Redesigning a minibinder for a UPF0102 protein

The target is the UPF0102 protein SAMN05660691_03368, from Gammaproteobacteria.

Target sequence: MNKLGQLYEQLALAYLQRQGLQLVQQNYQCKAGEIDLVMRDSTTLVFVEVKYRASSAFGGAIAAVTAAKQQKLLRASRWYLQQHKLSDTACRLDVLAIEGQPPYQYQWIKNAITQ

Starting binder, a 73-residue minibinder: HQSVLEAIKKFLKPFLGPVKEILRMAAEVIKKYPPGKAKRLTKLYFKQIKKMKKNLKEFLKEELEEEAEEANQ

Predicted complex (target, then binder):
């Protein structure tokens, strides 16, 4: 995919690992869509969408994940849970927005996407 | 030649930011975190930097091969 986007996914992974999350899988793909990062926060599975913006003068660091993208992420997360037989596992969908240049600004929105 | 060099520099500049940031995070972790946690995180960070370097090398190889093919046409 986009080589620059892959670098920001690695940066997001580094940030979240420092926050205590453990990596389960990167770049999960299925028929319903794709998930940038699958991580674990203790016993909870966390599906993370990574967004990067070079700059934002107004409106803040987080660009809203579109309704269409939210639905694709929800469907992909359900596919993941079924495929790995984890349907009874607590899970959530987070967004990590990265903005600017070093040192970057991070906005980690937990439970950003709900059913 | 100067315009080609400027294009390459502009193209590579966005790739340097993420690597610099992970190096900064590694320095902070070594400085602020307990040694065991710092060791675990820095191992993960250097693995991530290595992957980023490989991706950049592959990308640059592809770009150089494309330019060589265009020059031969």
């Amino acid at each position: 995919m986009n080589k620059l986007g892959q670098l920001y996914e690695q940066l997001a992974l580094a940030y979240l690992q420092r926050q205590g999350l453990q990596l389960v899988q990167q770049n999960y793909q299925c028929k319903a869509g794709e998930i940038d990062l699958v991580m674990r926060d203790s016993t909870t599975l966390v599906f993370v969408e990574v967004k990067y913006r070079a700059s934002s003068a107004f409106g803040g660091a987080i660009a809203a994940v579109t309704a269409a993208k939210q639905q694709k992420l929800l469907r992909a997360s359900r596919w993941y849970l079924q495929q790995h037989k984890l349907s009874d596992t607590a899970c959530r969908l987070d967004v990590l927005a990265i903005e600017g240049q070093p040192p970057y600004q991070y906005q980690w929105i937990k439970n950003a996407i709900t059913q | 030649h100067q315009s080609v060099l400027e294009a390459i520099k502009k193209f590579l500049k966005p790739f340097l930011g993420p690597v610099k940031e992970i190096l900064r995070m590694a320095a902070e972790v070594i400085k602020k975190y307990p040694p065991g946690k710092a060791k675990r995180l820095t191992k993960l960070y250097f693995k991530q930097i290595k992957k980023m370097k490989k991706n950049l090398k592959e990308f640059l190889k592809e770009e150089l091969e494309e330019e060589a093919e265009e020059a031969n046409q």

All structures and binding effects here are model predictions, and experiments might show something different.

The first step is M52→V, in the binder's second helix, and predicted binding is reduced relative to the parent, the best design so far. Valine still rests against the target's L7 and Q10, as methionine does. Elsewhere, binder K51 gains a hydrogen bond to target Q26, while binder I22 and M25 lose contact with target A14 and L11, respectively. A shorter side chain may fill this space less well. The starting design remains the parent.

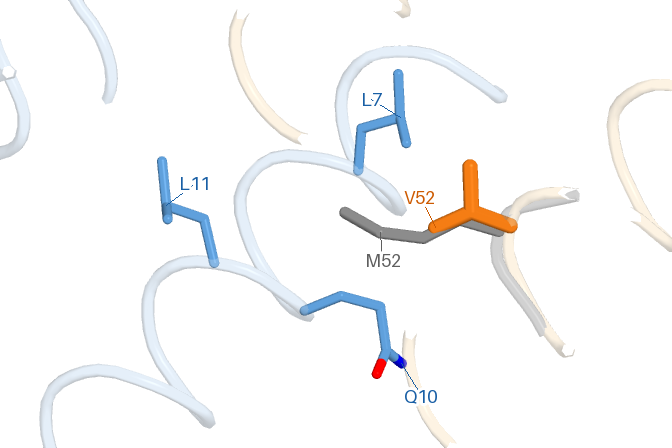
M52→V beside target L7, Q10 and L11, with the old side chain in gray, the new one in orange and target residues in blue. Throughout, dashed lines are the polar contacts of just the one model drawn; some don't hold up in repeat predictions, and the text doesn't count them.

In the first helix, E21→Y sharply reduces predicted binding. The parent's glutamate lies against target L11 and Y104 and hydrogen-bonds to target Y106. With tyrosine there, the binder has no reliably predicted placement, so there are no new contacts to compare. The ring may be too bulky for the site. The change is dropped.

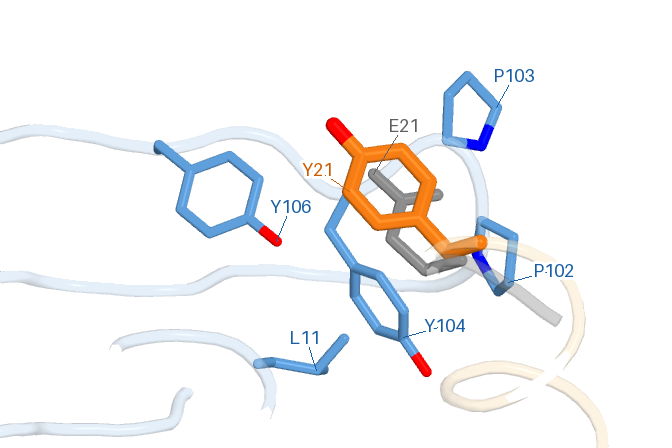
E21→Y with target L11, P102, P103, Y104 and Y106.

E21→V also brings a large reduction in predicted binding, and again the binder's position is uncertain. Valine is small, so bulk cannot be the whole story. It lacks both glutamate's reach and its polar tip, either of which could matter among the target's tyrosines. E21 stays.

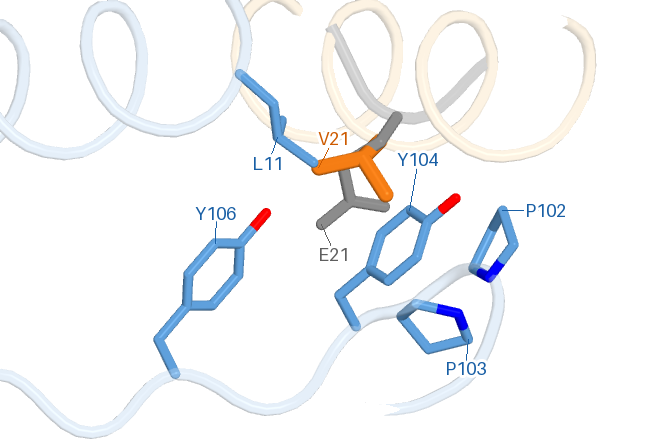
E21→V, overlaid on the parent's pose, with target L11, P102, P103, Y104 and Y106.

With Y45→G in the second helix, predicted binding is greatly reduced. The tyrosine covers target A14 and hydrogen-bonds to its backbone, whereas glycine makes no lasting contact. Binder L44 also loses target Q17, and binder M25 loses target L11. Alanine's tiny side chain probably leaves room that a large partner can fill, so tyrosine is kept.

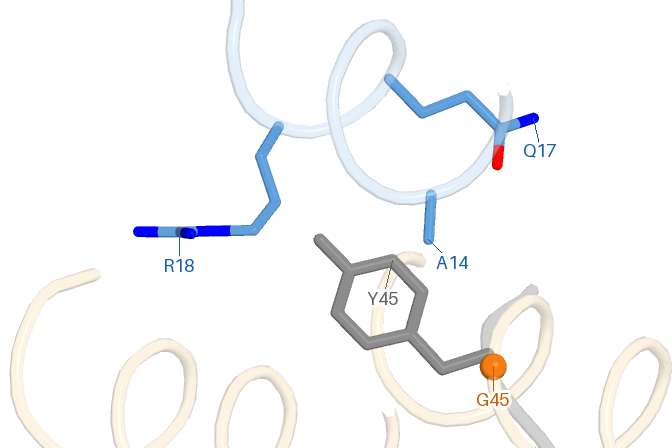
Y45→G with target A14, Q17 and R18.

One helical turn away, L41→E reduces predicted binding by a wide margin. Leucine sits against target Q17 and R18. Glutamate might seem a natural partner for arginine, but it settles against neither residue. Binder M25 loses target L11 and Y106, and binder V29 loses target R18, despite a new salt bridge from binder E58 to target K3. Glutamine and arginine have nonpolar stems, which likely suit leucine better. The parent stands.

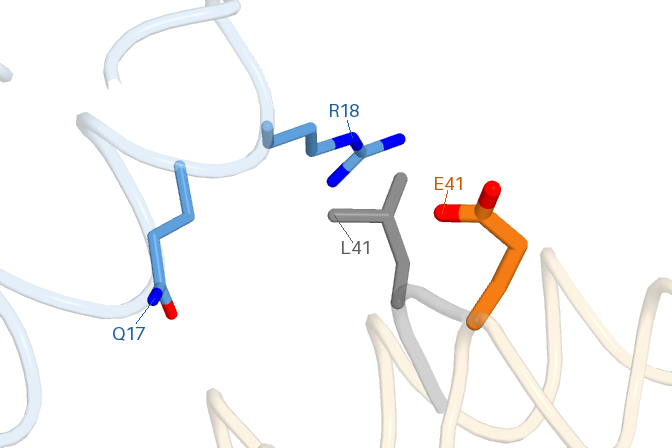
L41→E with target Q17 and R18.

Back in the first helix, E21→F leaves predicted binding much reduced, with no dependable bound arrangement. Phenylalanine offers plenty of nonpolar surface for the target's L11 and Y104, but it is broad, rigid and unable to reproduce glutamate's hydrogen bond to target Y106. It is not carried forward.

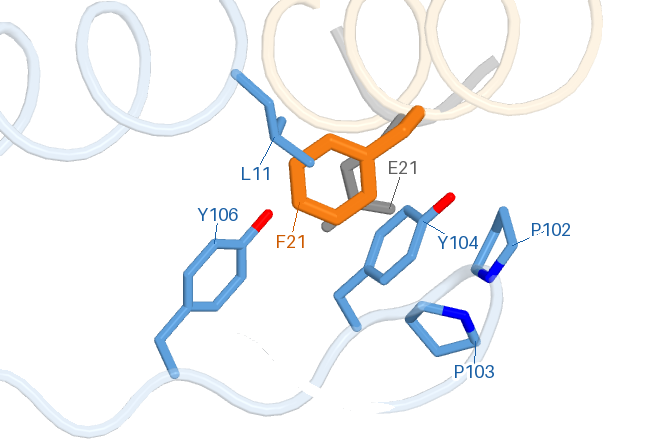
E21→F, overlaid on the parent's pose, with target L11, P102, P103, Y104 and Y106.

Next door, K20→L leaves predicted binding essentially unchanged. Neither lysine nor leucine keeps in touch with the target, which probably explains why trading a charge for a nonpolar group matters so little. Binder K51 picks up a hydrogen bond to target Q26 without evident benefit. The parent keeps its lysine.

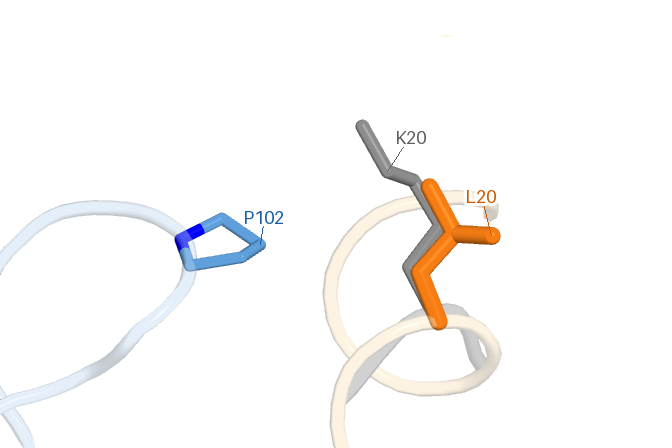
K20→L with target P102.

The step L41→H reduces predicted binding severely. Histidine only grazes target Q17 and R18, where leucine sits snugly. The binder's Y45 loses its hydrogen bond to the backbone of target A14, and its M25 and V29 lose target L11 and R18. New contacts from binder K51 to target Q10 and binder E58 to target K3 do not compensate. A flat, polar ring appears to be a poor substitute, and L41 stays.

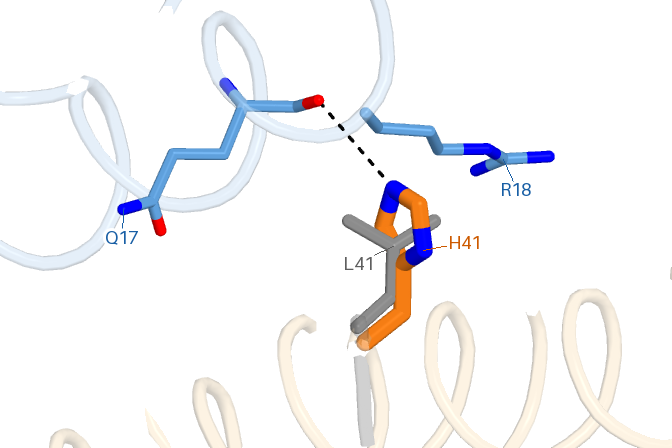
L41→H with target Q17 and R18.

Predicted binding is strongly reduced by Y45→S. Serine keeps a hydroxyl but makes no lasting contact with the target, and binder L41 and M25 let go of target Q17 and L11. Together with the glycine result, this suggests that tyrosine's ring matters, both for covering target A14 and for carrying the hydroxyl out to its backbone. Serine is discarded.

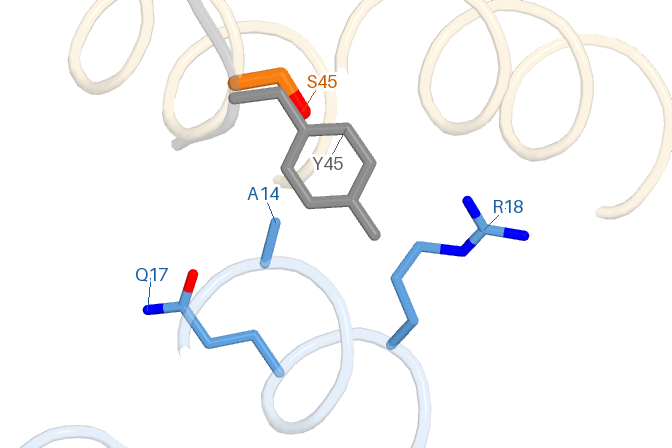
Y45→S with target A14, Q17 and R18.

For L41→V, predicted binding is reduced, though less than with glutamate or histidine. Valine no longer holds on to target Q17 and R18. Binder Y33 gains a hydrogen bond to the backbone of target R18, and binder M25 loses target L11. Staying nonpolar seems to limit the damage, but the site apparently needs leucine's length too. The parent is retained.

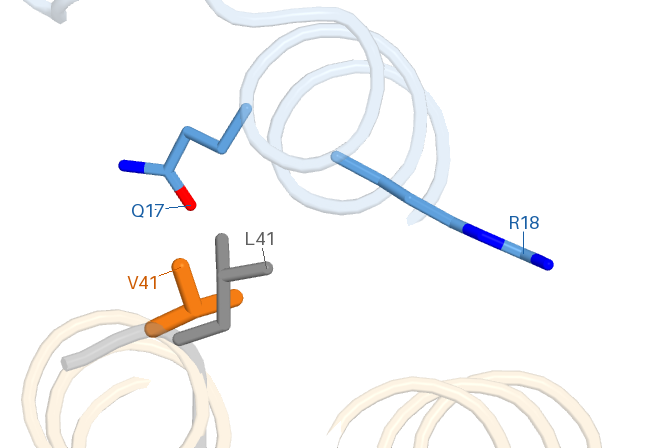
L41→V with target Q17 and R18.

In the first helix, E28→Q leaves predicted binding about the same. The parent's salt bridge to target R18 becomes a hydrogen bond to the same residue. Glutamine has nearly glutamate's shape without its charge, so the charge seems dispensable here. With nothing gained, E28 stays.

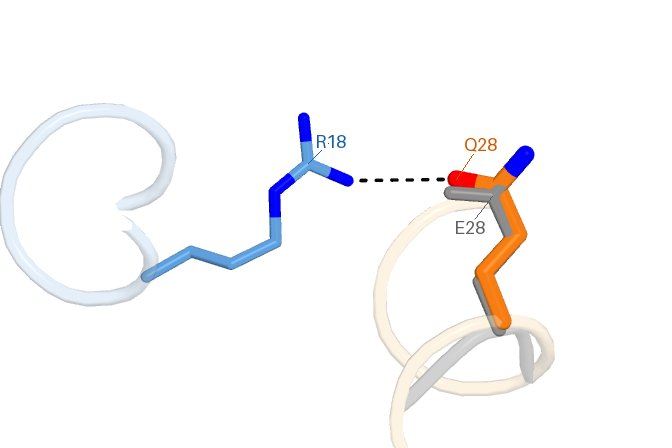
E28→Q with target R18.

At the same position, E28→G reduces predicted binding. The link to target R18 disappears, and a salt bridge between binder E58 and target K3 does not make up the difference. Glycine also tends to loosen helices, so the cost could come from the binder's own structure as well as from the missing side chain. This change is set aside.

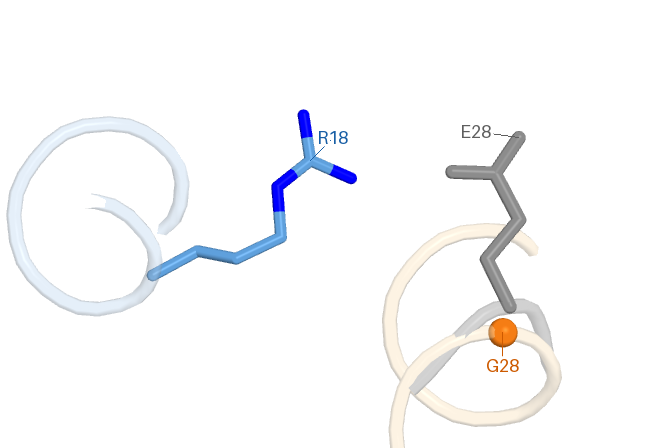
E28→G with target R18.

With G17→A, also in the first helix, predicted binding is improved. Glycine only brushes target P102 and Y104, while alanine's methyl group settles against P102. Binder P18 gains contact with target L11, although binder P14 loses its hold on target L4 and binder M25 loses target L11 and Y106. The benefit plausibly comes from a little extra packing and from alanine's preference for helices. This design becomes the parent.

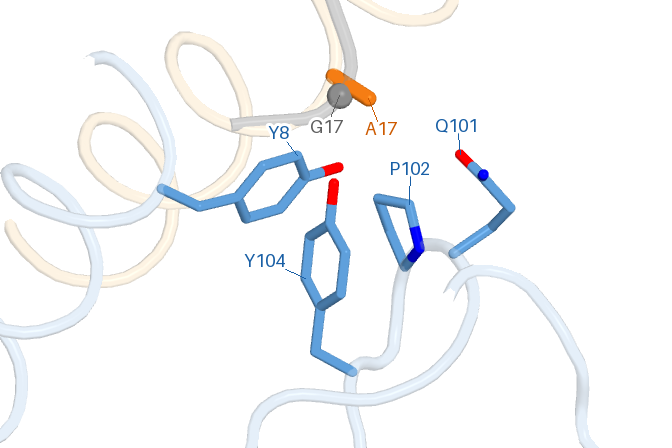
G17→A with target Y8, Q101, P102 and Y104.

On that background, P14→V improves predicted binding. In the parent, proline makes only glancing contact with target L4 and Y8, whereas valine fits against L4. Binder I22 now reaches target Q10, and binder L56 and F59 both meet target L7. Valine offers a nonpolar partner to leucine and restores the backbone NH that proline lacks, which may help the binder seat itself along the target's helix. The new parent carries both A17 and V14.

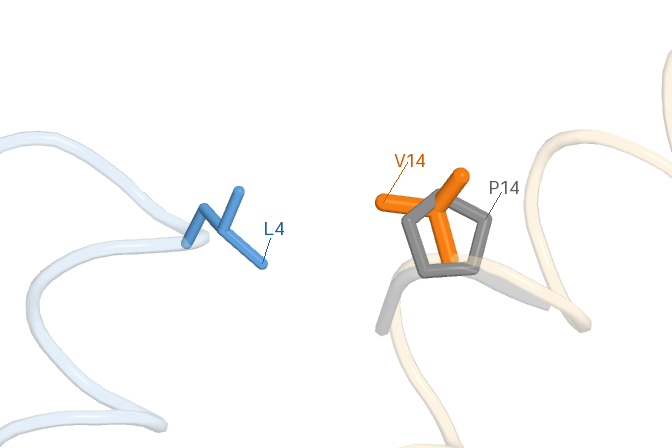
P14→V with target L4.

After E28→D, predicted binding is roughly unchanged. The shorter aspartate gives up the salt bridge and only just reaches target R18. That suggests the bridge itself contributes little, and that glycine's cost at this position may owe more to helix flexibility or to having no side chain at all. The parent keeps E28.

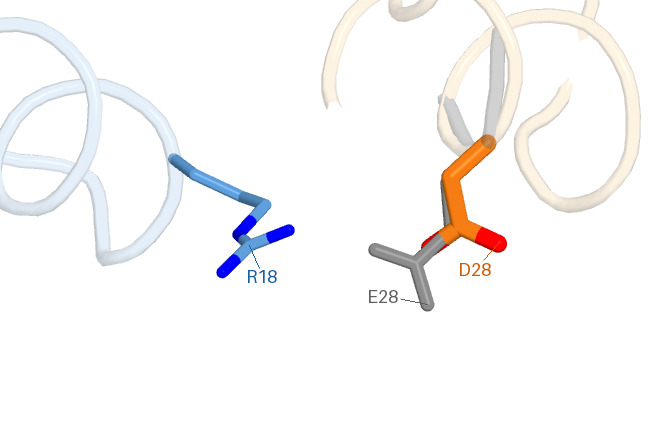
E28→D with target R18.

The same shortening in E21→D reduces predicted binding heavily. In the current parent, glutamate rests on target L11 and Y104. Aspartate keeps Y104 and hydrogen-bonds to target Y106, but loses L11. Binder A17 and R24 gain contacts with target P102 and P103, while binder I22, F59 and E62 lose target Q10, L7 and K3, respectively. Charge and a hydrogen bond are evidently not enough. Taken with the other replacements, this points to glutamate's particular length and slender shape, and E21 is kept.

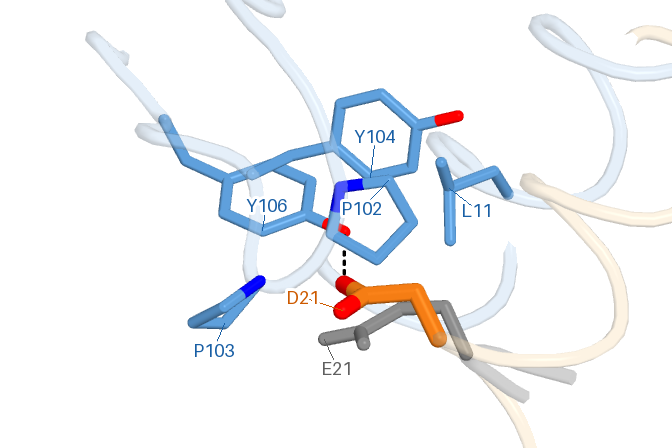
E21→D with target L11, P102, P103, Y104 and Y106.

In the second helix, M52→A gives reduced predicted binding. Alanine scarcely reaches target L7 and Q10, which methionine covers. Binder Q48 gains a backbone hydrogen bond with target Q10, and binder K51 also meets Q10, without offsetting the loss. As with valine, a short side chain seems to underfill the site, so methionine stays.

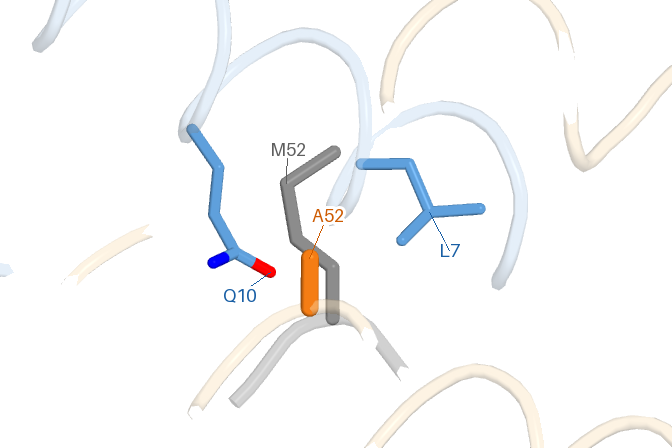
M52→A with target L7 and Q10.

The best design overall carries G17→A and P14→V. Its predicted binding is greatly improved over the start, and its interface is modelled with confidence.

Final binder: HQSVLEAIKKFLKVFLAPVKEILRMAAEVIKKYPPGKAKRLTKLYFKQIKKMKKNLKEFLKEELEEEAEEANQ

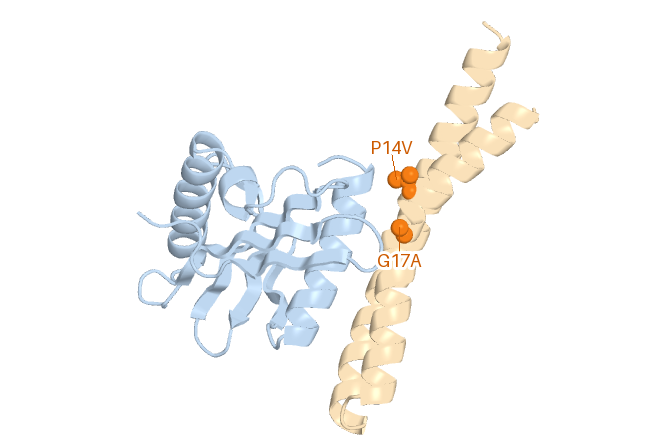
The final complex, with the target in pale blue, the binder in pale orange and the side chains that differ from the start as orange spheres.

The predictions favor a binder that covers the target's helix from K3 to R18, largely with nonpolar side chains. Binder V14, F15, P18, I22, M52, L56 and F59 gather around target L4, L7, Y8 and L11, with a salt bridge from binder E62 to target K3 at the edge. Of these, the steps test only positions 14 and 52, favoring valine over proline at the first and long, flexible methionine at the second. Nearby, alanine is preferred to glycine at binder position 17, although its contact with target P102 does not persist in the final model.

The largest predicted losses come at binder positions 21, 41 and 45. These favor glutamate against target L11 and Y104, leucine against target Q17 and R18, and tyrosine over target A14 with a hydrogen bond to its backbone. Binder position 28 tolerates glutamate, glutamine or aspartate, and position 20 accepts lysine or leucine. The changes to avoid, by these predictions, are rings or shorter side chains at 21, polar or shorter ones at 41, small ones at 45 and 52, and glycine at 28.